User: The target is a bacterial mitomycin resistance protein: MKKATTASDAIHLEQIPNIGKSVANDLRLIGITKPIQLRGKDPLKLYQKINIVTRTHHDPCLLDTFMAAVDFMNGGRPKPWWKFTERRKGIR

The starting minibinder is: SVLLRLMRRLAAIIRAKAAKAKTPEDRERTFEEVKKEMDKFLEELEKVDPKAALDQMYGISDNHDDVQNQPPMAYVNAVADYLAEEIKKNQ

Predicted structure:
């Protein structure tokens, strides 16, 4: 599947940078089935919903991945998830 | 090529750092250091081949798709394996 370079190019979740099959399936569990639904969302709330629904405490890198995905769908350039680790750690 | 040289350099750095990671503190430090080295790799590559930099960014970042289970050293080793395969493809 062709990776998207802009938000308007992303029709399927797996086209979003950093989003593969596993993360896309997690998003579907909480009702996010299309990239457009990520626009304006709060990455922390997405992470929290996933943990509740799956009854799993996912590694915080999943939150970094959602931060990157929401940033991309809000118009940001493609960035790897690890660009958001320091920002996440500063949230306390 | 520049791409091959940069990939080989990053792979060597990652392997050396992974080999030294003995304690949980070492592993966390290694994870942070590898992220910095991946940033340097992508930045240097972007200066000479922006398309290749984007392709490698996707390839590296996709390797964390299972990161929610074993992110520090599992991911570090997955990136090293990814680079080894990419080097073979570009030789």

Where do they meet?

Expert: Binder helices 2, 3 and 4 gather around target Trp81 and Trp82. Helix 3 also reaches target Lys3, the stretch from Pro17 to Val23, and the region around Cys61. All structures and binding effects here are computed, not measured.

User: What happens with Tyr58→Arg + Ser61→Met in binder helix 3?

Expert: Predicted affinity decreases sharply. In the starting design, our reference, Tyr58 lies against target Lys3 and Pro17 and hydrogen-bonds to the Ala4 backbone, while Ser61 bonds to target Asn18. The variant cannot be placed reliably, and neither change can be singled out.

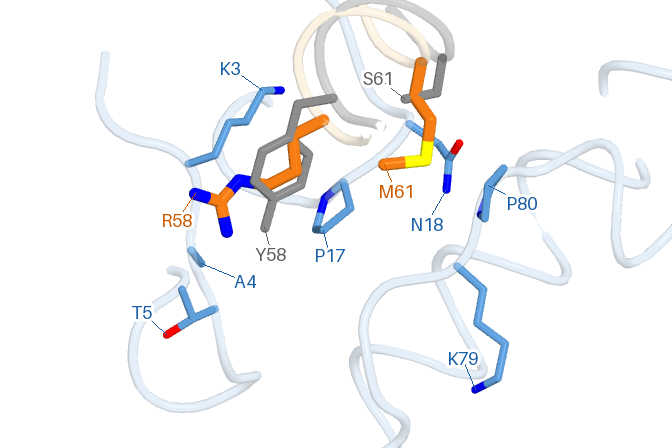
Tyr58→Arg + Ser61→Met near target Lys3, Pro17 and Asn18, with old side chains gray, new ones orange and target residues blue. Here and below, any dashes link polar atoms that lie close in one sampled model; only those that persist from model to model count as bonds in the text.

User: And Phe31→Leu, in helix 2?

Expert: The prediction is essentially unchanged, so Phe31 stays. Its ring touches target Cys61 and Trp81, whereas leucine makes no lasting contact, suggesting this packing contributes little.

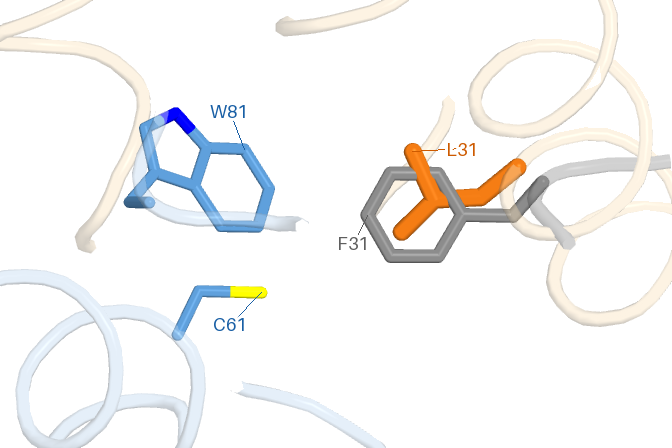
Phe31→Leu beside target Cys61 and Trp81.

User: What about Leu54→Val + Tyr58→Asp?

Expert: It comes out behind in the prediction. The shorter valine loses target Pro78, and aspartate retains only target Lys3. Either loss could be responsible.

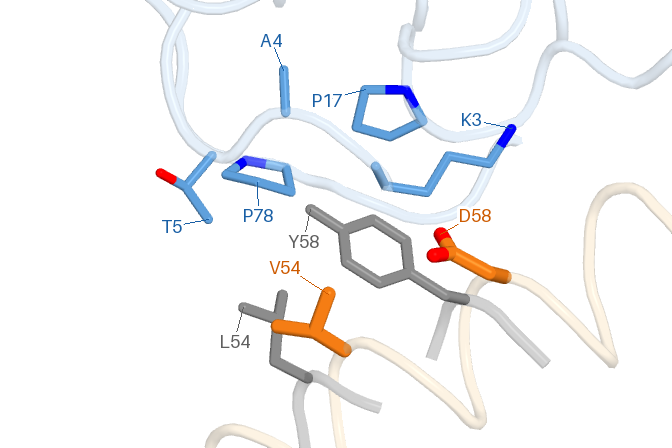
Leu54→Val + Tyr58→Asp near target Lys3, Pro17 and Pro78.

User: Tyr58→Glu alone?

Expert: Predicted affinity decreases. Glutamate touches target Lys3 without forming a salt bridge, and gives up Pro17 and Ala4. An acid seems a poor substitute for the ring.

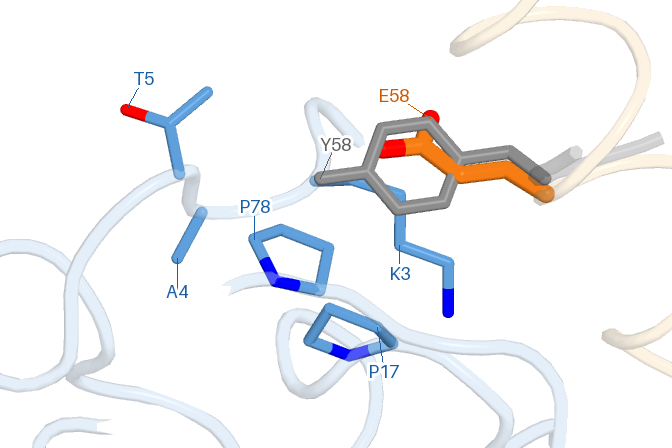
Tyr58→Glu near target Lys3, Ala4 and Pro17.

User: How does Tyr58→Trp fare?

Expert: This variant falls behind in the prediction. Tryptophan keeps target Lys3 and Pro17 and adds Pro78, but loses the Ala4 bond. Binder Leu54 also leaves Pro78, and binder Asp65 loses its bond to target Gly20, so the larger ring may disturb the helix's seating.

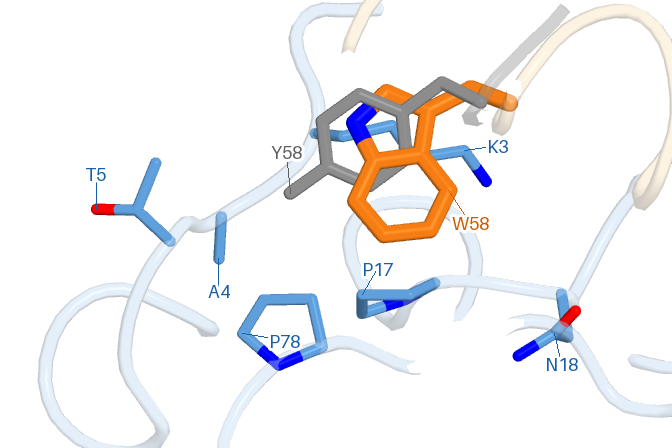
Tyr58→Trp among target Lys3, Pro17 and Pro78.

User: And Ser61→Trp?

Expert: Modelled affinity decreases. Tryptophan spreads across target Pro17, Pro78 and Pro80, but sacrifices serine's hydrogen bond to Asn18. Binder His64 also loses its bond to target Trp81. The extra bulk probably costs more than it contributes.

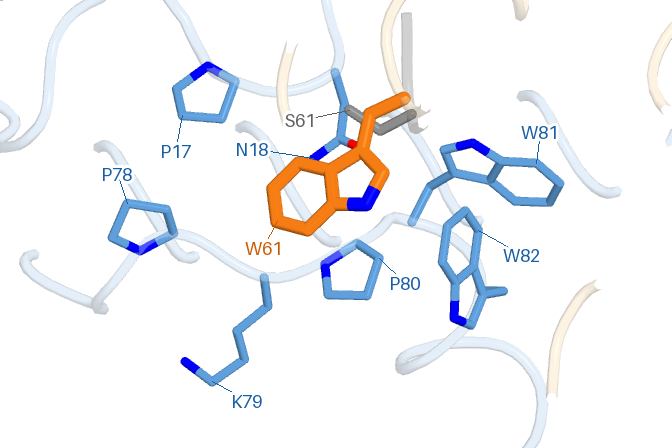
Ser61→Trp near target Asn18, Pro80 and Trp82.

User: What does Tyr58→Phe do?

Expert: It comes out ahead in the prediction and becomes the reference. Removing the hydroxyl ends the bond to target Ala4, but the ring still rests on Lys3 and Pro17. Packing against these hydrocarbon surfaces appears to be what counts, and the hydroxyl may not repay the cost of shedding water.

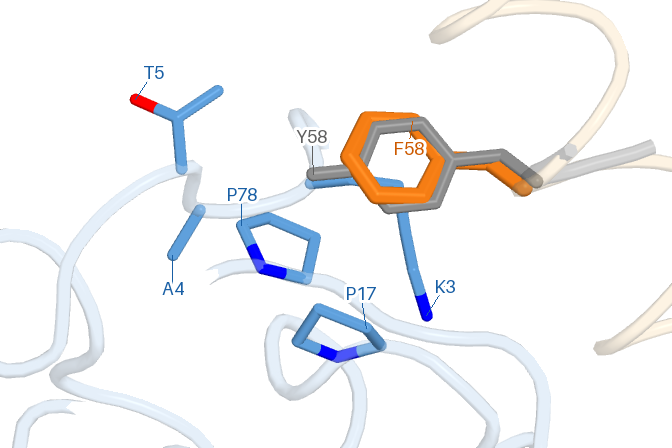
Tyr58→Phe beside target Lys3, Ala4 and Pro17.

User: Tyr75→Gly, in helix 4?

Expert: Predicted affinity decreases greatly. Tyrosine rests against target Trp81, which glycine cannot reach. Glycine may also weaken the helix.

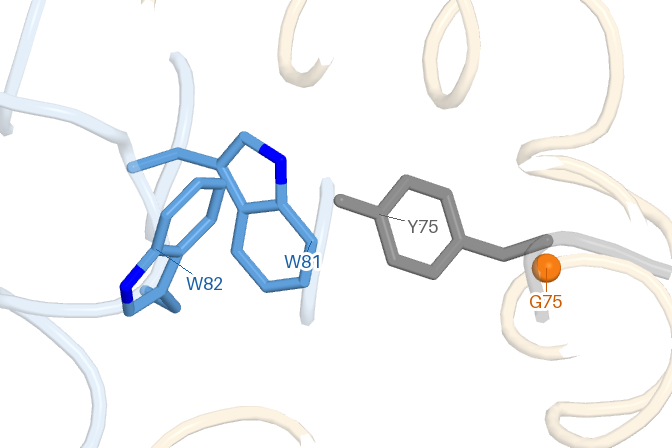
Tyr75→Gly near target Trp81 and Trp82.

User: What about His64→Tyr, in helix 3?

Expert: Predicted affinity increases, and this is the new reference. Histidine touches and hydrogen-bonds to target Trp81. Tyrosine keeps the packing, extends it to target Asp59, Cys61 and Leu62, and bonds to Asp59 and the Leu62 backbone. Its longer reach and polar tip seem to suit this partly polar pocket. Binder Gln68 also gains a bond to target Asp26.

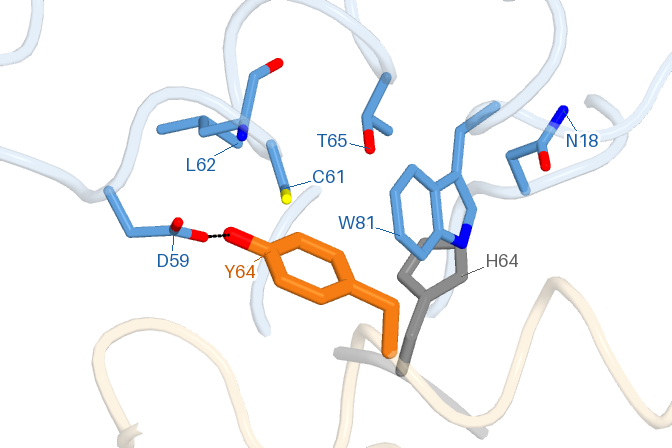
His64→Tyr among target Asp59, Cys61, Leu62 and Trp81.

User: And Leu42→Ala, in helix 2?

Expert: The variant lands far behind in the prediction. Leucine covers part of target Trp82, and alanine is too short to do so, probably leaving a gap in the hydrophobic packing.

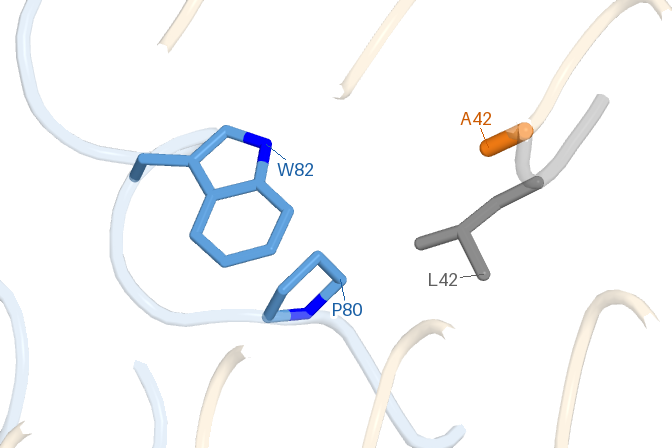
Leu42→Ala near target Pro80 and Trp82.

User: Ala78→Lys, in helix 4?

Expert: Predicted affinity holds about level, and the reference stays. Neither side chain consistently touches the target, which may explain the tolerance.

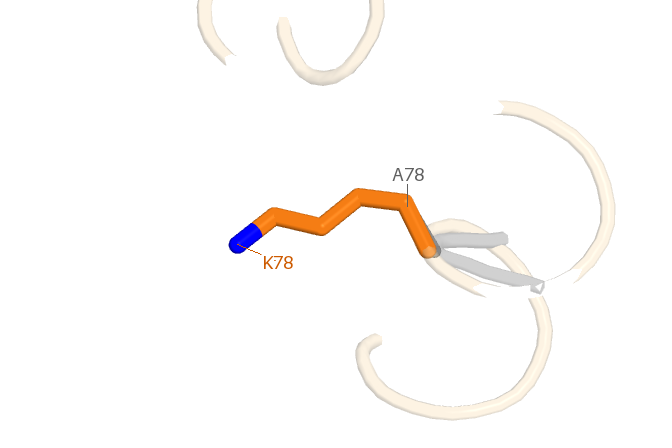
Ala78→Lys, with no target residue close enough to show.

User: How about Ile60→Thr, in helix 3?

Expert: Computed affinity decreases steeply. The smaller, polar threonine loses isoleucine's contact with target Trp82, and binder Tyr64 and Asp65 each lose a bond to the target backbone. Isoleucine may both cover the ring and steady the helix.

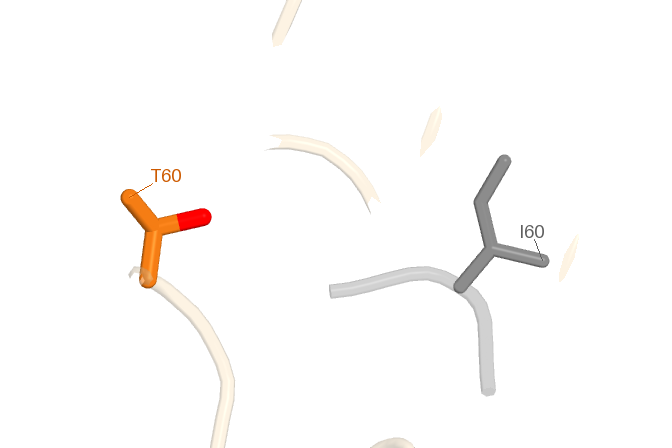
Ile60→Thr, with the old binder overlaid on the new pose and no target residue close enough to show.

User: Phe58→Ser?

Expert: This comes out far behind in the prediction. Serine keeps target Lys3 but loses Pro17. New hydrogen bonds appear elsewhere, yet apparently cannot replace the ring's packing.

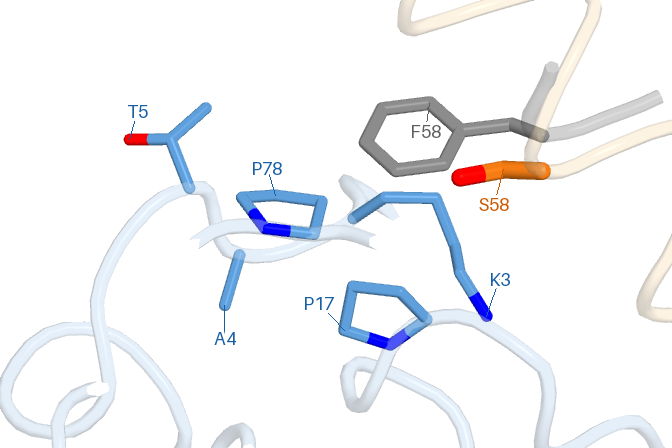
Phe58→Ser near target Lys3 and Pro17.

User: What about Ser61→Leu + Tyr64→Lys?

Expert: There is a large decrease in predicted affinity. Leucine touches target Asn18 without serine's hydrogen bond, and lysine keeps none of tyrosine's contacts. Their separate costs are unknown.

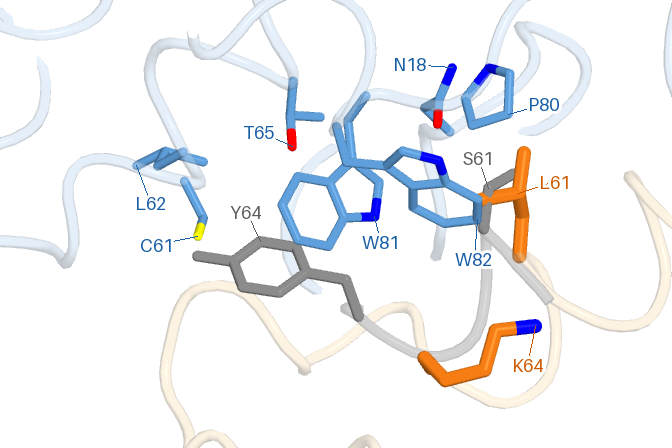
Ser61→Leu + Tyr64→Lys near target Asn18, Leu62 and Trp81.

User: And Asp39→Ala, in helix 2?

Expert: The prediction puts it far behind. Aspartate hydrogen-bonds to target Trp82 and forms a salt bridge with Lys83, while alanine merely grazes Trp82. The carboxylate seems valuable for serving both partners.

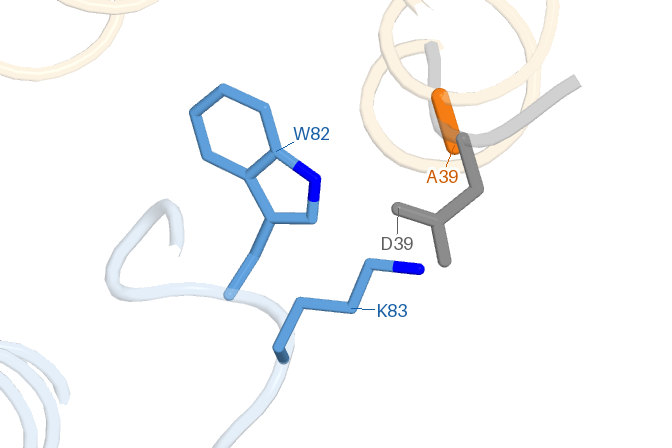
Asp39→Ala beside target Trp82 and Lys83.

User: Tyr64→Thr?

Expert: Predicted affinity decreases sharply. Threonine has a hydroxyl but holds none of tyrosine's contacts, including target Asp59 and Trp81. It probably lacks the reach.

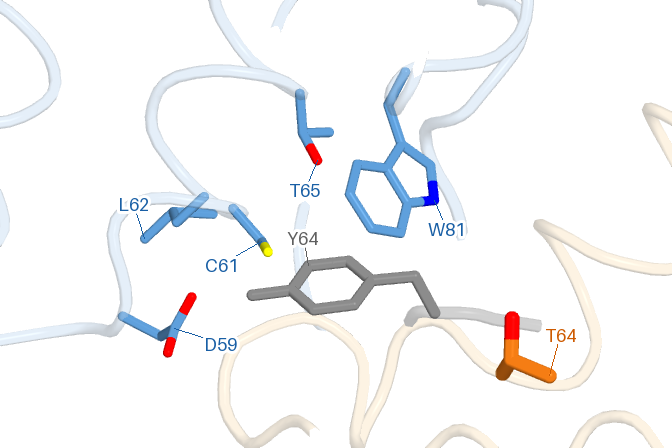
Tyr64→Thr near target Asp59, Leu62 and Trp81.

User: What happens with Asp62→His + Asn69→Thr?

Expert: It comes out behind in the prediction. On helix 3, histidine trades a salt bridge with target Lys3 and a bond to the Asn18 backbone for contact with Gly20. In the following loop, threonine loses the bond to target Asp59's backbone and only brushes His58. Either change could account for the decrease.

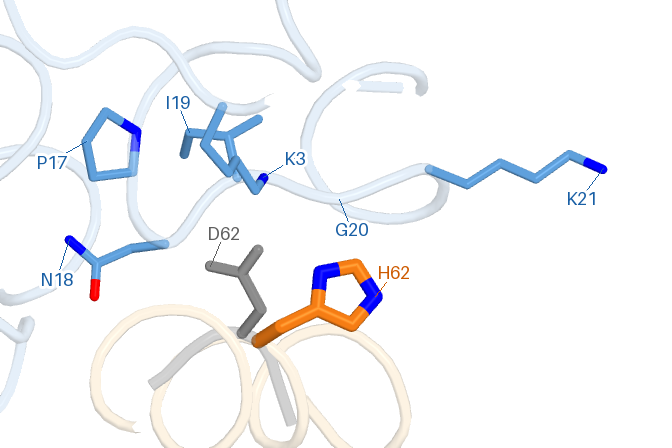
Asp62→His near target Lys3, Asn18 and Gly20.

User: And Asp55→Glu + Asn63→Leu, both in helix 3?

Expert: Predicted affinity increases, and both changes enter the reference. Neither position steadily touches the target before or after, so direct contacts do not explain it, although binder Tyr64 now reaches target Val23. Both new residues favor helices more than the old ones, which might help, but neither is tested alone.

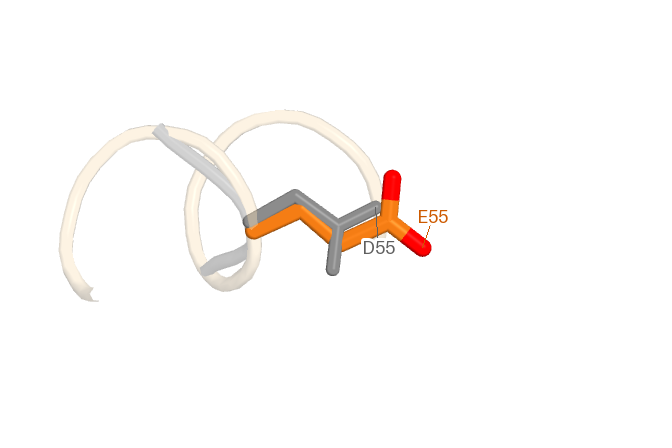
Asp55→Glu, with no target residue close enough to show.

User: Asp39→Pro + Ile60→Met?

Expert: The variant falls far behind in the prediction. Proline touches target Trp82 but loses the hydrogen bond and the Lys83 salt bridge, and may distort helix 2. Methionine only skims Trp82, where isoleucine sits against it. Both could contribute.

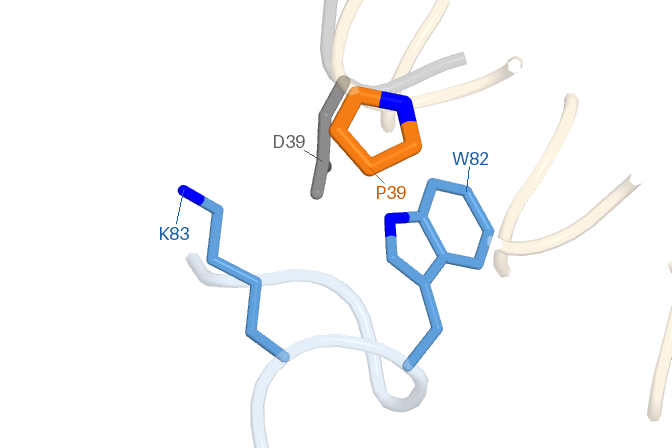
Asp39→Pro beside target Trp82 and Lys83.

User: Which design is best overall?

Expert: The one carrying Asp55→Glu + Tyr58→Phe + Asn63→Leu + His64→Tyr. It comes out far ahead of the start in the prediction, with a confidently modelled interface.

Its sequence is: SVLLRLMRRLAAIIRAKAAKAKTPEDRERTFEEVKKEMDKFLEELEKVDPKAALEQMFGISDLYDDVQNQPPMAYVNAVADYLAEEIKKNQ

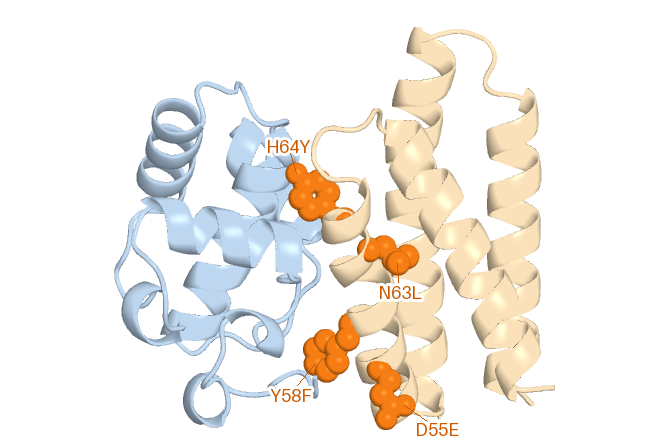
The final complex, with the target pale blue, the binder pale orange and the changed side chains as orange spheres.

User: What does this target want from a binder?

Expert: The predictions favor hydrophobic cover for the target's two tryptophans, with binder Leu42 and Ile60 against Trp82 and Tyr75 against Trp81. They also favor two well-matched rings: phenylalanine at binder position 58, over target Lys3 and Pro17, and tyrosine at 64, reaching target Asp59 and Leu62.

Around that packing, they favor an acid at binder position 39 for target Trp82 and Lys83, and a small hydrogen-bonding residue at 61 for target Asn18. Binder Asp62 pairs with target Lys3, and Asp65 bonds to the target backbone from Gly20 to Val23, though neither is tested alone. Glu55 and Leu63 are favored as a pair, while binder positions 31 and 78 tolerate the changes tried.

The predictions argue against shrinking the side chains at binder positions 42, 60, 64 and 75, removing the acid at 39, putting acidic or small polar residues at 58, and placing tryptophan at 58 or 61, where touching more of the target still lowers predicted affinity.